The target was a bacterial DSBH domain containing protein.

Target sequence: MSSVTSPAQIAATLTELWSPRVIAEVDDAYIKVARVHGTLAWHSHADEDELFMVLKGRLAIEMEDRTVELGAGELFVVPKGVRHNPVANEECHILLIERKSTRHTGDVVTDKTRSLDEQLRPVA

Starting minibinder sequence: SKEEEKEIKELKKELKDLLEEVKDEENEDEEFKDFKENAEQGFPIIKSKKLLESRVSRFKKLIEKVRSQ

Predicted complex (target, then binder):
Amino acid sequence: MSSVTSPAQIAATLTELWSPRVIAEVDDAYIKVARVHGTLAWHSHADEDELFMVLKGRLAIEMEDRTVELGAGELFVVPKGVRHNPVANEECHILLIERKSTRHTGDVVTDKTRSLDEQLRPVA
Amino acid sequence: SKEEEKEIKELKKELKDLLEEVKDEENEDEEFKDFKENAEQGFPIIKSKKLLESRVSRFKKLIEKVRSQ
Repeated sequence: MSSVTSPAQIAATLTELWSPRVIAEVDDAYIKVARVHGTLAWHSHADEDELFMVLKGRLAIEMEDRTVELGAGELFVVPKGVRHNPVANEECHILLIERKSTRHTGDVVTDKTRSLDEQLRPVA
Repeated sequence: SKEEEKEIKELKKELKDLLEEVKDEENEDEEFKDFKENAEQGFPIIKSKKLLESRVSRFKKLIEKVRSQ
């Protein structure tokens, strides 16, 4: 049985940056939250769209030829195949929605890359 | 346009020069380290003049910040 979940409250408990945690599932997608500051990496997801929503703070999503800026309550879907680089100049909490097949840093591996097992660890 | 393409080339050269200037600087400042690594990775990808301008401006400020510490 599903229970009421607060993405904002859960994101506020996270201590590790760029370490997404799965908080719910819907169809073939995960809903995740993360605490971020700085940059992740330029990457793309060949087969998965990726929804970014800001819960607190501001997030820039840099793409090859443009940048979109998100404040609290705003979302943007990065289409599959589009190279992008998430940037938070100050601490930011985000919600993500993406297919379960999605690798955290897409087509690249960095020291920020987190496995699916790491992302699935229970959030207290 | 041809003028925008020329400007992009110049901005990429400036970013490359900045990256070379600090290539051997090991610095504890996490913002600086993060930006340097991300800038190197993004260098061949970025096609936006506006983004390149922002990157160059931000990098210069970060370099000044860490050198003044």

Every structure and binding outcome here was computed, not measured.

## Step 1

D34E, Q41R and L51F together made predicted binding much weaker. In the starting binder, D34 hydrogen-bonded to target T39 and paired with target K112, while Q41 and L51 both lay against target W42. All three replacements were larger, so crowding was plausible, but the variant had no reliable placement to confirm it. The starting design remained the incumbent.

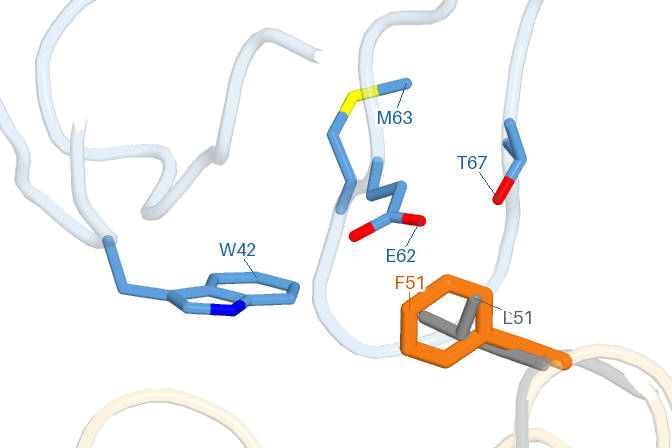
L51F is overlaid on the earlier pose, with the old side chain gray, the new one orange, and target W42, E62, M63 and T67 blue. Dashes in these pictures mark polar contacts in a single prediction; a bond that most other predictions lack is treated as absent in the text.

## Step 2

Predicted affinity fell steeply with D34F, I45Y and L51F. Binder I45 had nestled against target W42, E64 and R83. Rings at positions 45 and 51 may have fitted poorly around that tryptophan, and phenylalanine could not supply binder D34's polar bonds. No convincing complex emerged, and the changes were dropped.

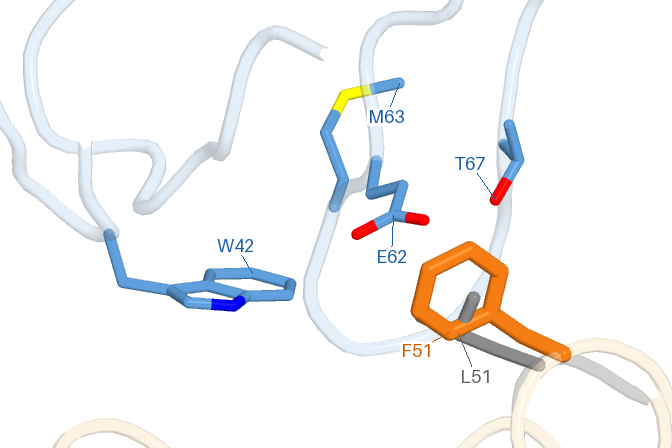
L51F is superimposed on the earlier pose beside target W42 and E62.

## Step 3

The combination of D34L, S48H and R55I was predicted to be strongly deleterious and was discarded. Binder R55 had formed a salt bridge with target E62, and binder S48 a backbone hydrogen bond with target E64. The new arrangement was uncertain, but replacing two salt-bridging residues with hydrocarbon was a likely cost.

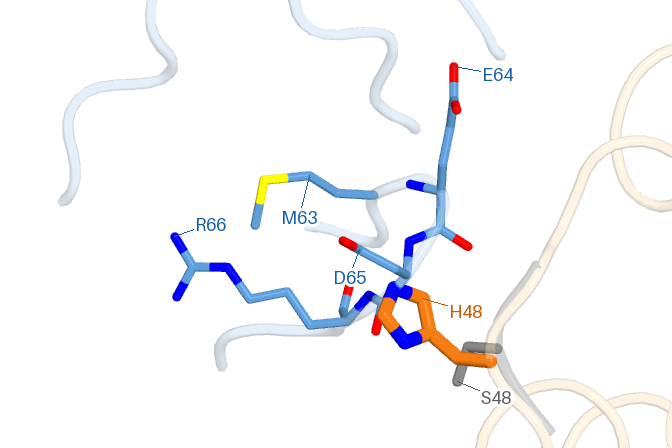
S48H is laid onto the earlier pose near target E64, D65 and R66.

## Step 4

With E30K, S48D and R55K, predicted affinity rose, and this variant became the incumbent. In the binder's loop, D48 kept the backbone bond to target E64 and the contact with target D65. On helix 3, K55 preserved the salt bridge to target E62, while position 30 made no persistent contact before or after. Binder D34 and N38 actually lost their hydrogen bonds to target T39, so the contacts did not explain the gain.

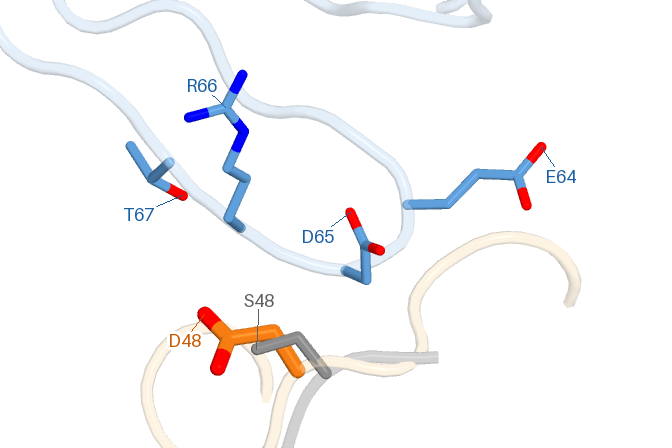
S48D is shown with target E64, D65, R66 and T67.

## Step 5

A variant carrying D34Q, Q41I and I45W was predicted to bind far more weakly than the incumbent, which stayed. Binder Q41 had rested on target A41 and W42 and hydrogen-bonded to the latter's backbone. An isoleucine side chain could not make that bond, and tryptophan may have overfilled position 45, though the variant could not be placed reliably.

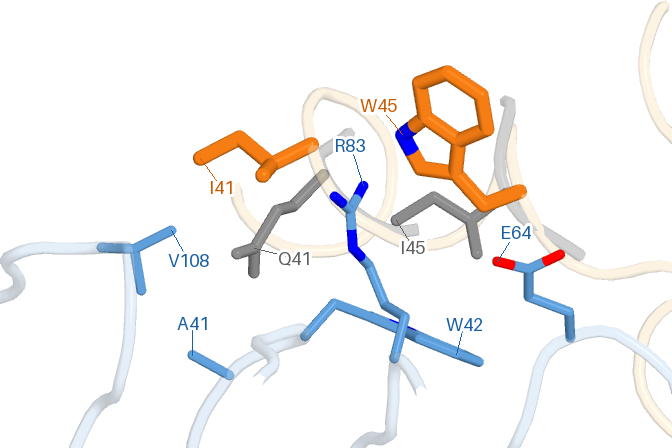
I45W and Q41I are overlaid on the earlier pose by target A41, W42, E64 and R83.

## Step 6

N38W with K47R sharply lowered predicted affinity, and neither was kept. Binder N38 had touched target T39 and hydrogen-bonded to target N85, while binder K47 held target E64 through both backbone and charge. Arginine retained the charge, making the bulky tryptophan the likelier culprit, but the changes were not separated and the binding mode was unresolved.

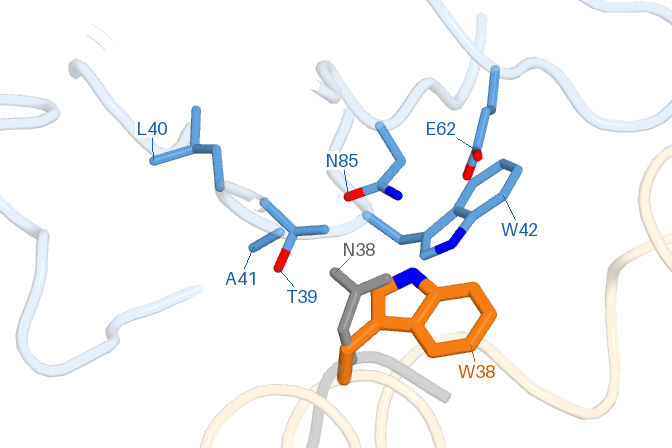
N38W is set onto the earlier pose near target T39, W42 and N85.

## Step 7

Predicted binding was much weaker after D34N, I45F and D48N, so the incumbent stood. Binder F45 still met target W42 and R83 but no longer E64, and binder N48 bonded to the backbone of target D65 instead of E64. Binder Q41 and L51 both lost their packing against target W42. New contacts, including binder N34 with target G38 and binder E37 with target K112, suggested a shifted interface that failed to make up for the looser hold on the tryptophan.

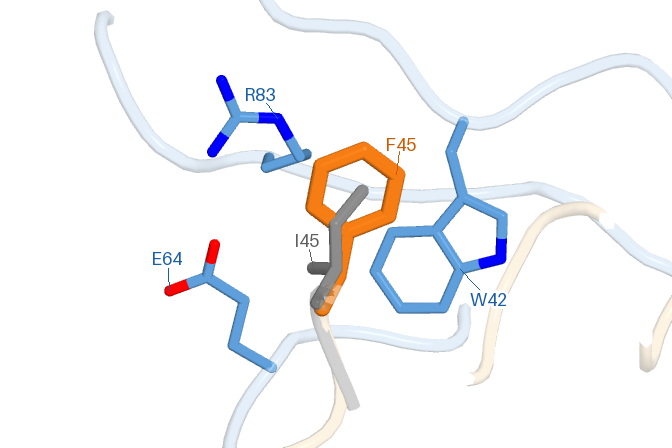
I45F appears with target W42, E64 and R83.

## Step 8

D34S, D48N and L51K brought a large drop in predicted affinity and were set aside. Binder L51 had lain against target W42 and E62, whereas binder D34 by now only grazed the target. Lysine may have put a charge where a nonpolar surface fitted better, although the modelled complex was too uncertain to tell.

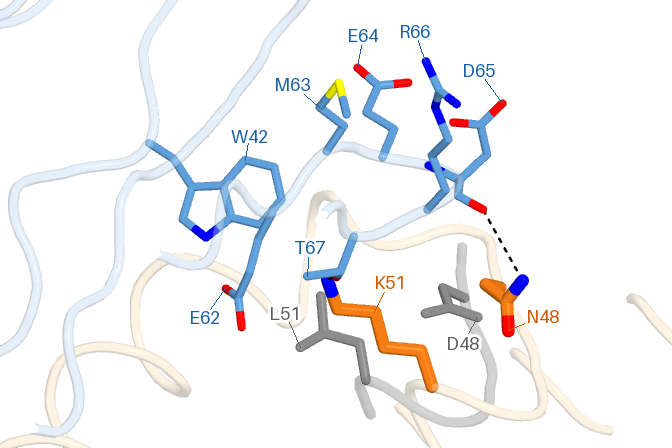
L51K and D48N are shown with target W42, E62, E64 and D65.

## Step 9

Together, D34W, Q41I and K47Y were predicted to be highly deleterious, leaving the incumbent unchanged. They removed the binder side chains that bonded to the backbone of target W42 and paired with target E64. Those losses may explain why no credible binding mode was found.

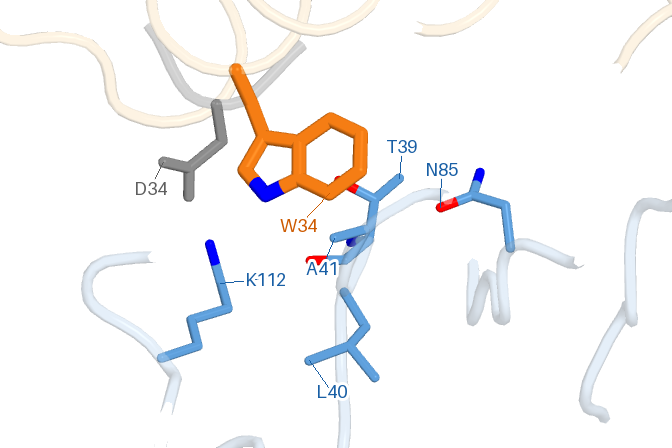
D34W is overlaid on the earlier pose near target T39, N85 and K112.

## Step 10

Predicted affinity was far lower with N38M, D48N and L51F, and none went forward. Methionine lacked the amide that had linked binder N38 to target N85, and phenylalanine again added bulk beside target W42. Without a dependable structure, both remained only possible causes.

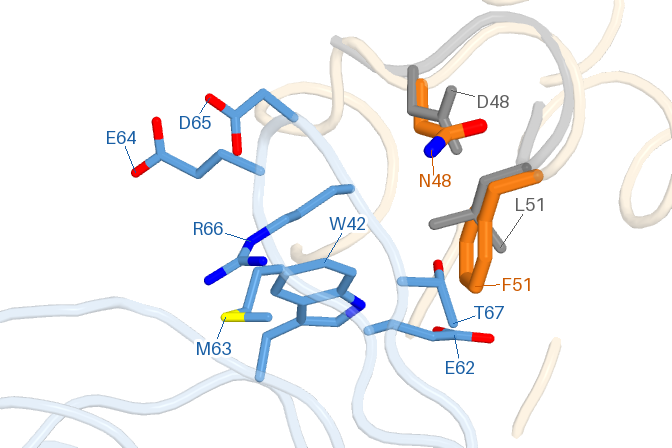
D48N and L51F are laid onto the earlier pose beside target W42, E62, E64 and D65.

## Step 11

N38S, I45V and K55Q greatly weakened predicted binding, and the incumbent was retained. The variant's position was ill defined. Serine may have been too short to reach target N85, valine offered less surface to target W42, and neutral glutamine could not form the salt bridge to target E62.

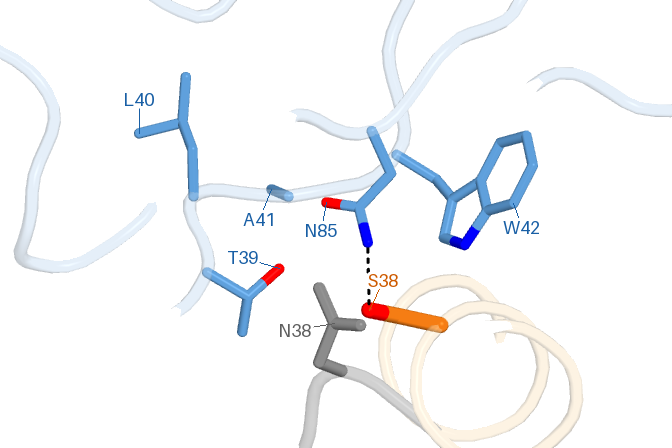
N38S is drawn with target T39, W42 and N85.

## Step 12

The design bearing D34E and K47I was predicted to bind much more weakly and was rejected. Isoleucine removed the positive charge facing target E64, and its branching might also have disturbed the binder loop's backbone pairing with that residue. No trustworthy complex was available to check either idea.

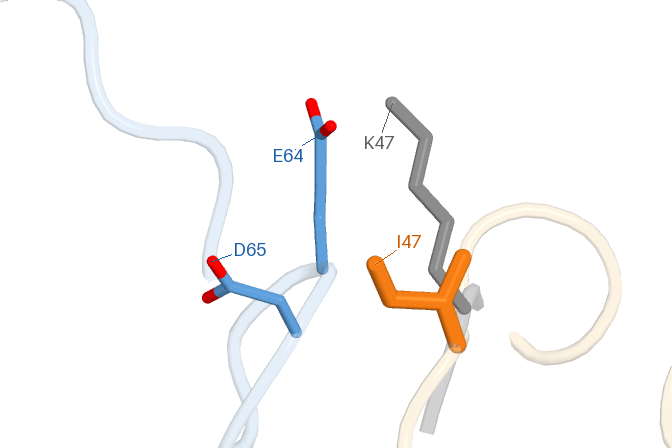
K47I is superimposed on the earlier pose next to target E64 and D65.

## Step 13

After I46T, D48K and L51Y, predicted affinity fell far below that of the incumbent, which was kept. Binder I46 and L51 had both contacted target W42, so the new hydroxyl groups may have spoiled a nonpolar patch. The charge next to target D65 was also reversed, and the uncertain placement left these effects entangled.

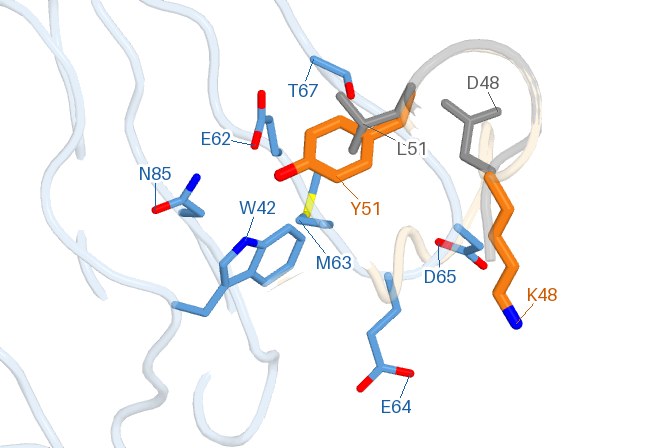
L51Y and D48K are overlaid on the earlier pose near target W42, E62 and D65.

## Step 14

G42D, K47R and D48N were predicted to be severely deleterious as a set and were not adopted. Binder G42 had only brushed target W42, and aspartate would plausibly have pushed a charge toward the ring. That remained an inference, since two loop residues changed too and no reliable complex resulted.

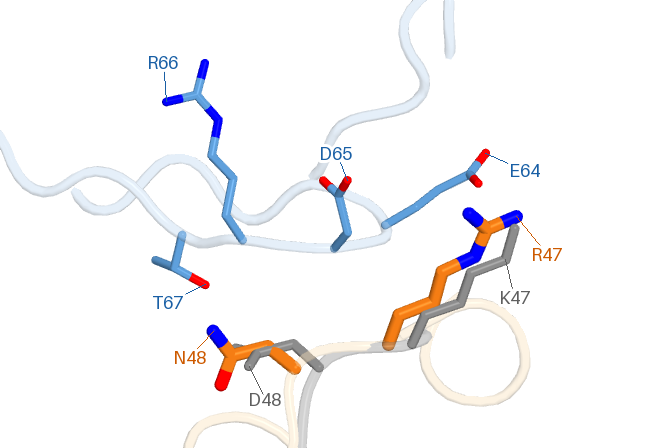
K47R and D48N are set onto the earlier pose by target E64, D65 and R66.

## Step 15

With E26G, A39V and V56I, the design was predicted to bind more tightly and became the incumbent. None of these binder positions had a lasting contact with the target, before or after. Elsewhere, binder K30 gained a salt bridge to target D111, and binder R58 settled against target N89. A more flexible loop or fuller packing between the binder's helices may have adjusted the binding face, but no single change could be credited.

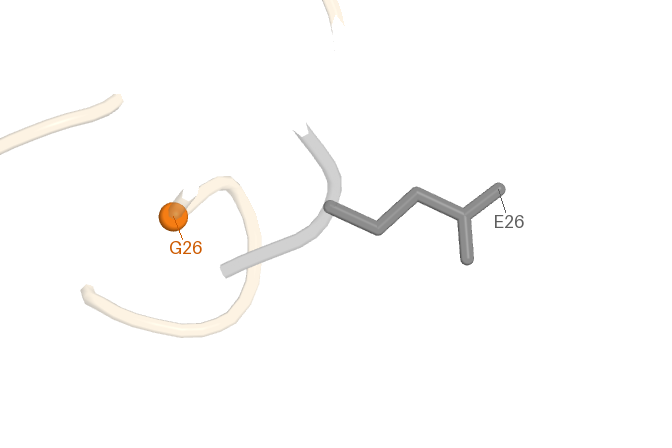
E26G is shown with the old binder laid onto the new pose and no target residue close enough to draw.

## Step 16

The pair S54R and R58Q was predicted to be beneficial, giving a new incumbent. Binder S54 had made no stable contact, whereas the longer arginine reached from helix 3 to hydrogen-bond with target T67. Binder Q58 only skimmed target N89, where R58 had packed. The new bond may have outweighed that loss, though neither change was tried alone.

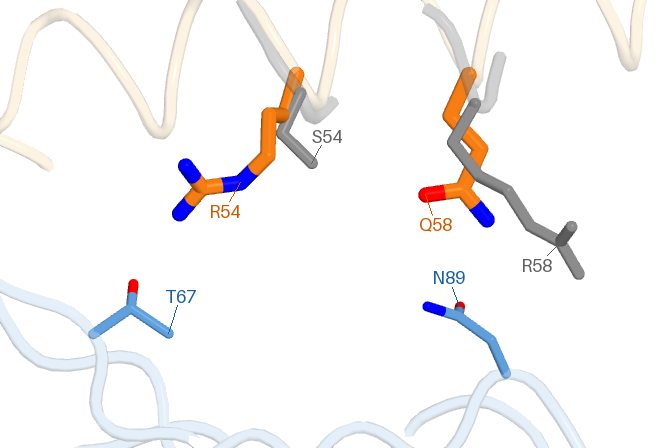
R58Q and S54R appear with target T67 and N89.

## Step 17

Q41H and I45V lowered predicted affinity, so the incumbent held. Binder V45 kept the contacts with target W42, E64 and R83. Binder H41, however, lost the packing against target A41 and the backbone bond to target W42, which it now scarcely reached. This pointed to the glutamine's loss as the main cost, without clearing the smaller valine.

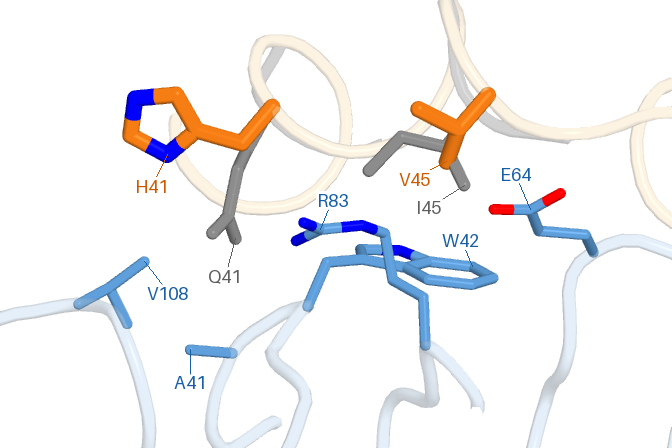
I45V and Q41H are shown with target A41, W42, E64 and R83.

## The overall best design

The best design came from step 16, with predicted binding far stronger than at the start. It carried E26G, E30K, A39V, S48D, S54R, R55K, V56I and R58Q.

Final sequence: SKEEEKEIKELKKELKDLLEEVKDEGNEDKEFKDFKENVEQGFPIIKDKKLLERKISQFKKLIEKVRSQ

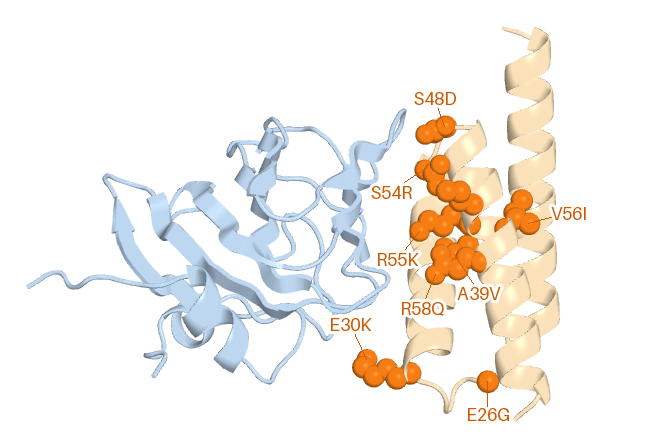
The whole final complex shows the target in pale blue, the binder in pale orange, and side chains that differ from the start as orange spheres.

## What the target wanted

The predictions favored surrounding target W42 with aliphatic side chains at binder I45, I46 and L51, plus a glutamine at 41 to bond to its backbone. Around this patch they favored polar partners. Binder N38 offered an amide to target N85, the loop backbone at binder K47 and D48 paired with target E64, and binder R54 reached target T67. Positive charges at binder 30, 47 and 55 met target D111, E64 and E62, respectively, while binder D34 paired with target K112.

The predictions disfavored combinations that put aromatic rings at binder 45 or 51, replaced the amides at 38 or 41, or removed the charges at 47 or 55, although grouped changes left individual blame uncertain. They favored keeping the residues around target W42 intact while adjusting the rim of the interface and positions away from it.